Nanobody substitutions against an Arm DNA-binding domain-containing protein

An aspartate, sitting on a helix just ahead of an alanine-rich stretch, marks the site considered here. The target is an Arm DNA-binding domain-containing protein from Pseudomonadota, possibly one domain of it, and the binder is a nanobody. All structures and binding effects below are computed predictions, not measurements.

Target sequence: MLTDKRAKALKPTDKPVFDSKVTGLLLTPIKAGCKWILRFTSPVTRKRRDAGLGTYPEISIAEVRDKALAMRKLIDNGEDPIYQRHRDREVAAVAAAALTFEKAARQVHEELKPGWKNEKHAAQ

Starting nanobody: EVQLVESGGGLVQAGESLRLSCAASGSISGIYVMGWYRQPPGKQREGVAAITSFGTTVYAESVKGRFAISKANAKNTVYLQMNSLRPEDTAVYYCKVDQSRGDYWGQGTQVTVSS

Numbering runs sequentially along each chain, without an antibody scheme. Initially, the binder's CDR2 lies against the target's helical residues around Asp88, while CDR1 and CDR3 reach toward target Asn77 and the loop residue Glu79. Substitutions are always in the binder. Each variant is compared with the parent sequence, meaning the best design up to that point.

1. With T56S/V58L/D103S, predicted affinity falls sharply. In the parent's CDR2, Thr56 hydrogen-bonds to target Asp88 and touches Ala92, while Val58 covers target Ala92, Ala95, Ala96 and Leu99. Asp103 in CDR3 has no stable partner. The variant cannot be placed reliably, and no single substitution can be blamed.

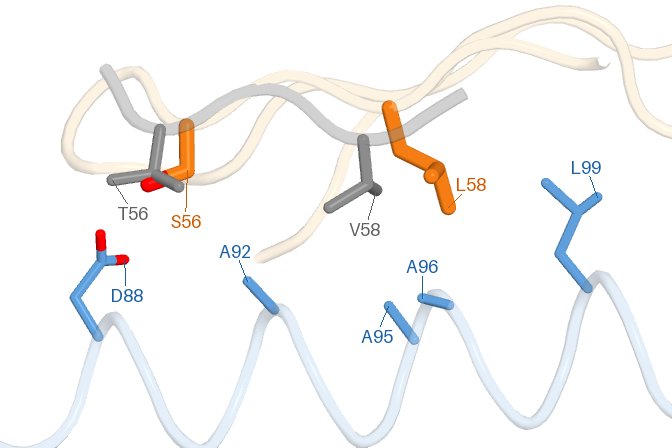
V58L and T56S near target Asp88, Ala92 and Leu99, with old side chains gray, new ones orange and target residues blue. Each close-up shows one of several predicted models, with close polar atoms joined by dashes; the text goes by what most predictions agree on, which may be fewer bonds.

2. T52R/D98R is predicted to be strongly deleterious. It replaces CDR2's Thr52, another hydrogen-bond partner of target Asp88, and CDR3's Asp98, which lacks a steady contact. Arginine may be too long for position 52, but no dependable pose emerges to confirm this.

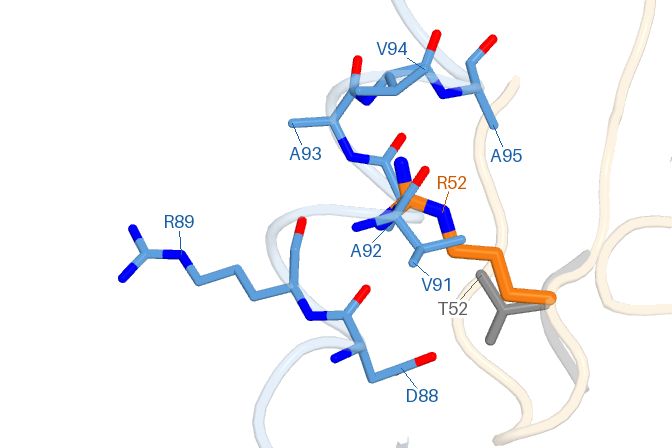
T52R overlaid on the parent's pose, near target Asp88, Val91 and Ala92.

3. S100R makes the nanobody much less likely to bind, by the model. Ser100 in CDR3 hydrogen-bonds to target Asn77. With arginine in this background, the binder's placement is uncertain, so contacts cannot explain the loss.

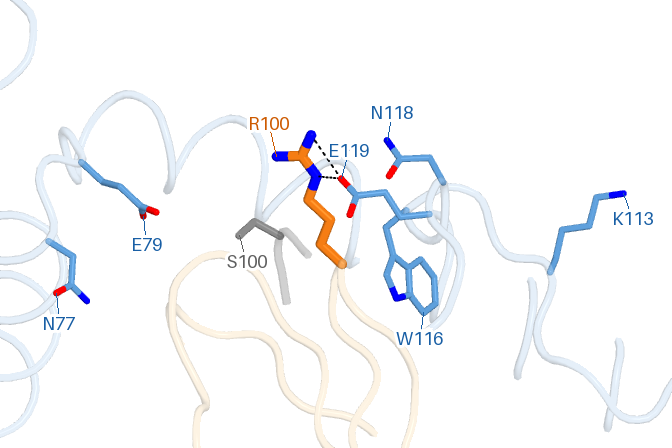
S100R with target Asn77 and Glu79.

4. Under S29D, the modelled interaction gets far weaker. Ser29 in CDR1 only grazes target Asn77, and the variant has no trustworthy pose. Added negative charge may be unwelcome here, though that is conjecture.

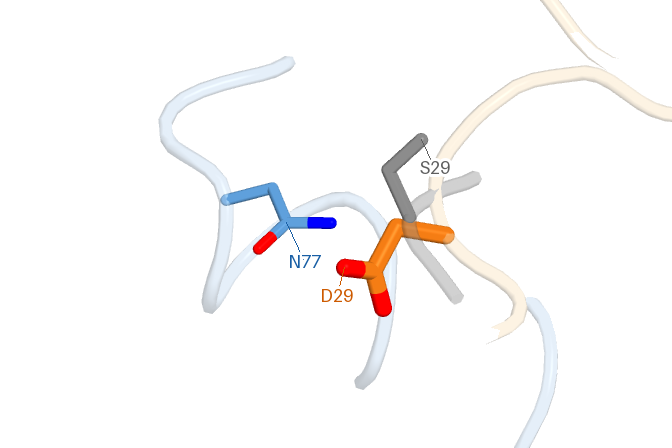
S29D beside target Asn77.

5. G30A is predicted to be beneficial. Gly30 in CDR1 merely brushes target Lys73, Leu74 and Asn77, whereas alanine rests against Leu74 and Asn77. Its methyl group probably fills a small gap and may also stiffen the loop. This variant becomes the parent sequence.

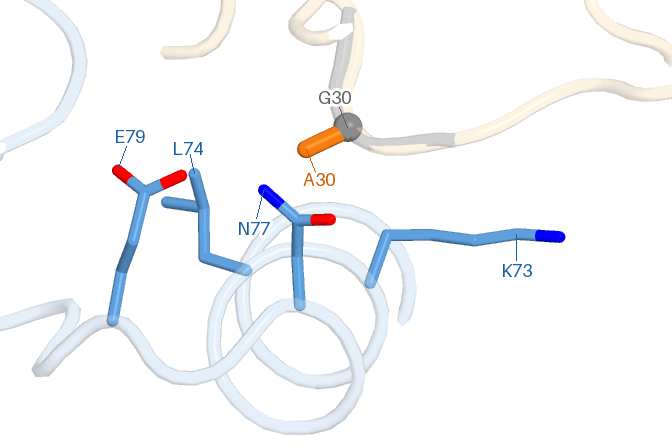
G30A, with the old binder overlaid on the new pose, near target Lys73, Leu74 and Asn77.

6. Predicted affinity falls steeply with Y32D. Tyr32 in CDR1 lies against target Leu74 and Glu79 and hydrogen-bonds to the latter. Aspartate trades these contacts for a salt bridge to target Lys113. Binder Val58 gains contact with Leu99, but Ser100 loses its bond to Asn77. Repulsion from Glu79 plausibly contributes.

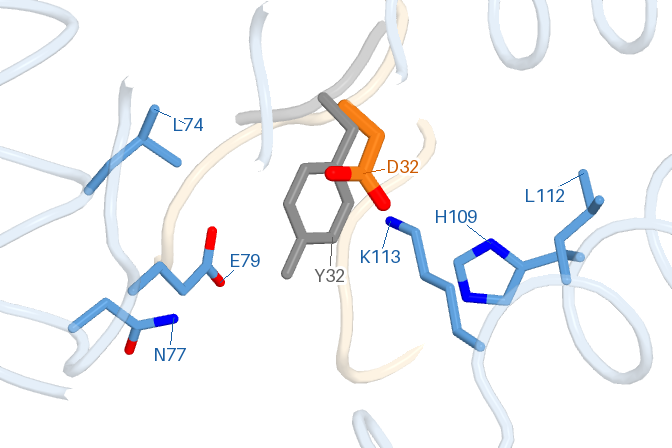
Y32D with target Leu74, Glu79 and Lys113.

7. A50R/T56E/Q99N is far less likely to bind, by the model. In CDR2, Ala50 skims target Ala95 and Leu99, and Thr56 bonds to Asp88; CDR3's Gln99 has no consistent contact. The variant's pose is unresolved. A bulky charge beside a nonpolar patch and an acid beside Asp88 are both possible causes.

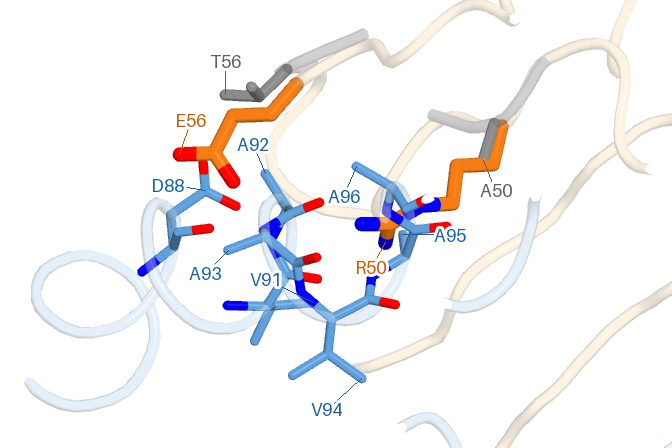
T56E and A50R overlaid on the parent's pose, near target Asp88, Ala92 and Ala95.

8. V58L/S100L/G102S makes the modelled interaction much weaker. Val58 sits against the target's alanines, Ser100 bonds to Asn77, and CDR3's Gly102 has no regular partner. No reliable complex results. Leucine at position 58 also features in variant 1, but neither variant isolates it.

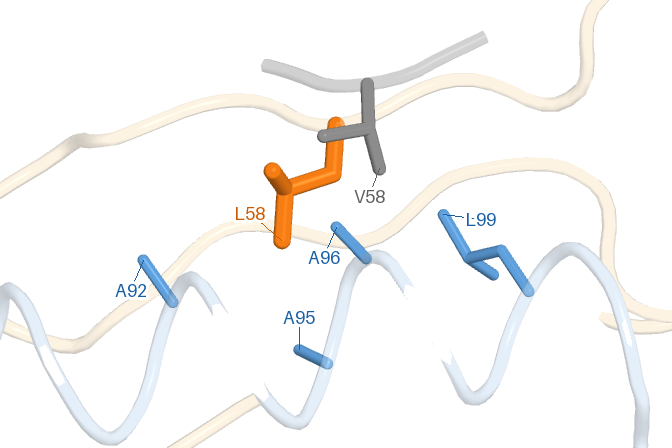
V58L facing target Ala92, Ala95, Ala96 and Leu99.

9. T56Y is predicted to be markedly deleterious. Tyrosine touches target Asp88, Arg89 and Ala92 and hydrogen-bonds to Arg89, while the backbone of binder Phe54 gains a bond to Asp88. Threonine's own bond to Asp88 disappears, however. That short polar link apparently matters more than the added contacts.

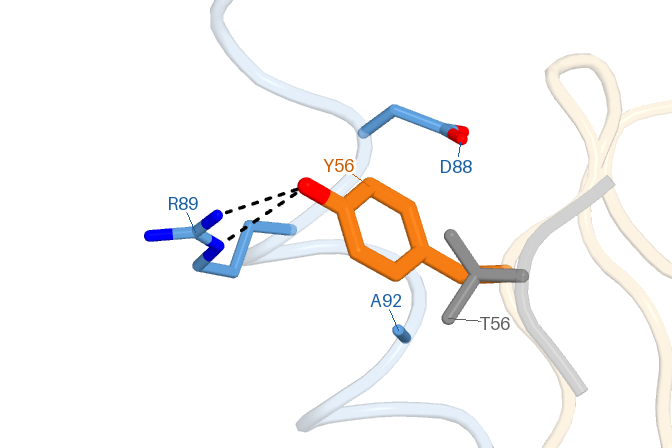
T56Y with target Asp88, Arg89 and Ala92.

10. Predicted affinity rises with Y32H/Y59W, which becomes the parent sequence. His32 keeps the hydrogen bond to target Glu79 but gives up tyrosine's packing against Leu74 and Glu79. CDR2's position 59 only grazes target Leu99 with either ring. Histidine can donate a hydrogen bond to a carboxylate, but the contacts neither explain the gain nor assign it to one substitution.

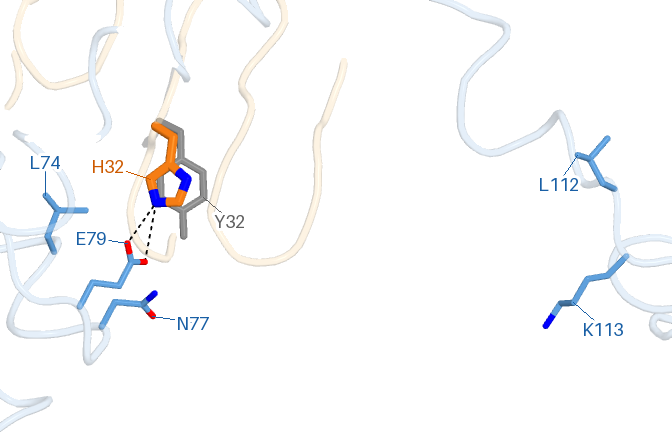
Y32H with target Leu74, Asn77 and Glu79.

11. S100R/D103S is predicted to be neutral, and the parent sequence stays. Arg100 swaps serine's hydrogen bond to target Asn77 for one to that residue's backbone, and leans on Glu79. Ser103 makes slight contact with target Glu119. The contrast with variant 3 suggests that arginine's effect depends on the surrounding sequence.

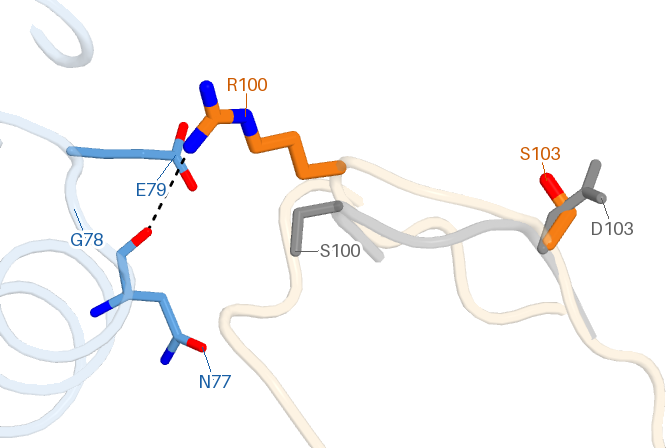
S100R and D103S, with the old binder overlaid on the new pose, near target Asn77, Gly78 and Glu79.

12. With F54R/V58P, the modelled interaction gets drastically weaker. Phe54 in CDR2 nestles among target Met71, Leu74, Gln84, Arg85 and Asp88, and Val58 covers the alanine-rich patch. The variant cannot be positioned with confidence. Arginine may suit the partly nonpolar pocket poorly, and proline may distort the binder's backbone.

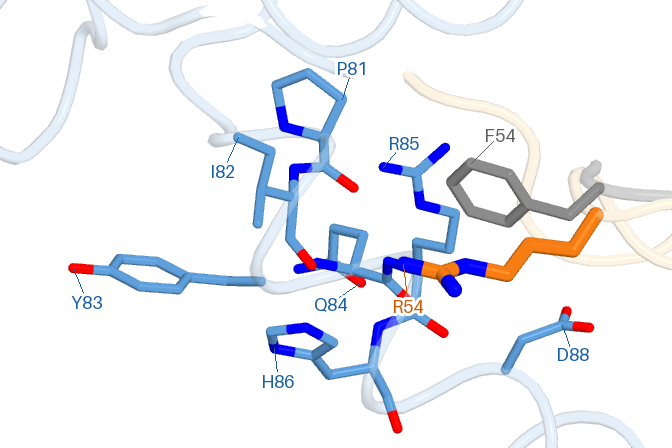
F54R overlaid on the parent's pose, near target Gln84, Arg85 and Asp88.

13. S29T/T52R/R101A leaves the binder far less likely to bind, by the model. Ser29 and CDR3's Arg101 only brush target Asn77, whereas Thr52 bonds to Asp88 and contacts Val91 and Ala92. As in variant 2, the pose is undetermined, which casts suspicion on the shared T52R without isolating it.

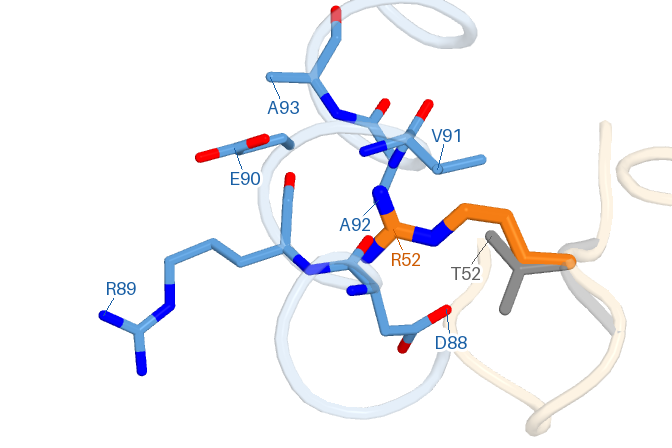
T52R overlaid on the parent's pose, beside target Asp88, Val91 and Ala92.

14. For S53T/S100R/G102S, the modelled interaction gets stronger, and all three substitutions carry forward. Thr53 in CDR2 keeps serine's light touch on target Ala70 and adds one on Leu74. Arg100 drops the Asn77 hydrogen bond and lies against Glu79, where its positive charge may help. Ser102 makes no stable contact, and binder Ala30 now also presses against target Lys73. Given variants 3 and 11, arginine alone cannot be credited.

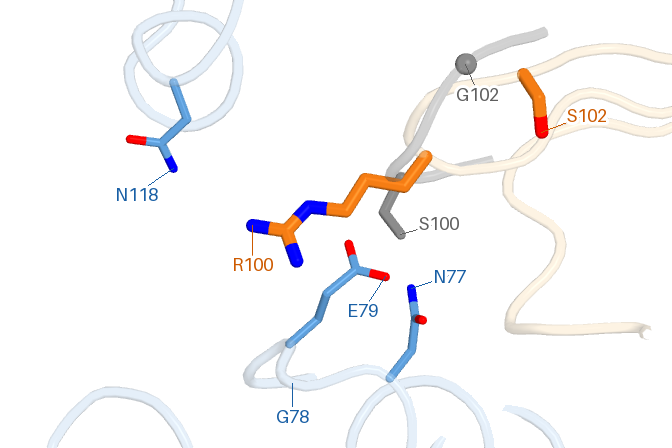
S100R and G102S near target Asn77, Gly78 and Glu79.

15. S29G/T52E brings a large fall in predicted affinity. Gly29 loses serine's faint contact with target Asn77. Glu52 touches target Asp88 and Arg89 but lacks threonine's hydrogen bond, and the pose shifts. Binder His32 now reaches Leu74, Gln84 and Asp88, while Ala30 leaves Lys73 and framework Tyr37 and Gly47 leave Leu99. Repulsion between Glu52 and Asp88 could drive the shift.

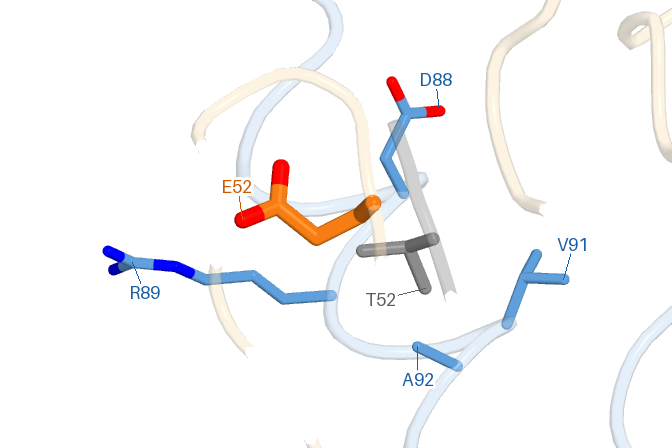
T52E with target Asp88, Arg89, Val91 and Ala92.

16. F54W is less likely to bind, by the model. Tryptophan retains phenylalanine's contacts with target Met71, Gln84, Arg85 and Asp88, but exchanges Leu74 for Pro81. The larger ring probably fits this pocket less well.

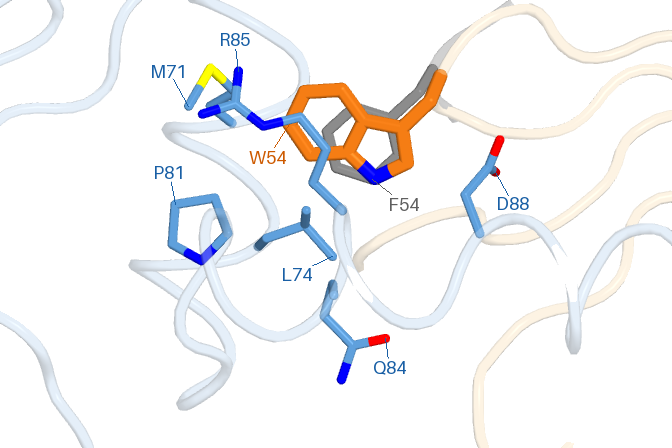
F54W among target Met71, Leu74, Pro81, Gln84, Arg85 and Asp88.

The best design overall is variant 14, carrying G30A/Y32H/S53T/Y59W/S100R/G102S. Its interface is modelled with confidence, and it is predicted to be far more likely to bind than the start.

Final nanobody: EVQLVESGGGLVQAGESLRLSCAASGSISAIHVMGWYRQPPGKQREGVAAITTFGTTVWAESVKGRFAISKANAKNTVYLQMNSLRPEDTAVYYCKVDQRRSDYWGQGTQVTVSS

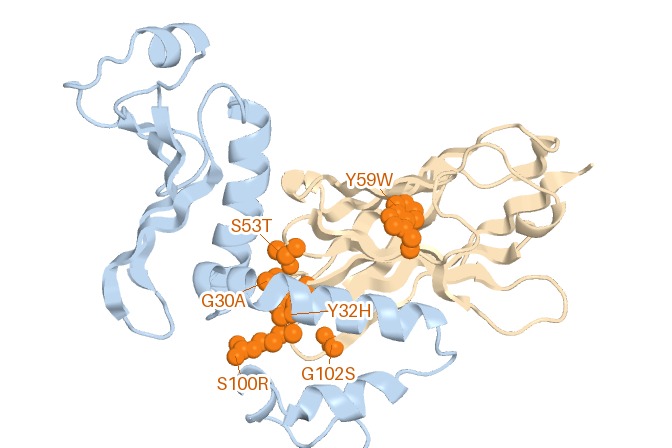
The final complex, with the target pale blue, the binder pale orange and side chains that differ from the start as orange spheres.

For this target, the predictions favor keeping the CDR2 core: short hydroxyl-bearing Thr52 and Thr56 bonded to target Asp88, Phe54 in the pocket by Met71 and Leu74, and compact, nonpolar Val58 over the alanines. The framework supports both ends, with Tyr37 and Gly47 at target Leu99, and Asn73, Ala74 and Asn76 bonding to target Asp66 or Lys73, although none of these is varied. Around target Asn77 and Glu79, the predictions favor alanine at binder position 30 and a hydrogen-bond donor at 32, with arginine at 100 acceptable only in some backgrounds. They disfavor aspartate at 29 or 32 and larger rings at 54 or 56. Long charged residues at 52 or 56 and replacements for Val58 also look unfavorable, though these appear only alongside other substitutions.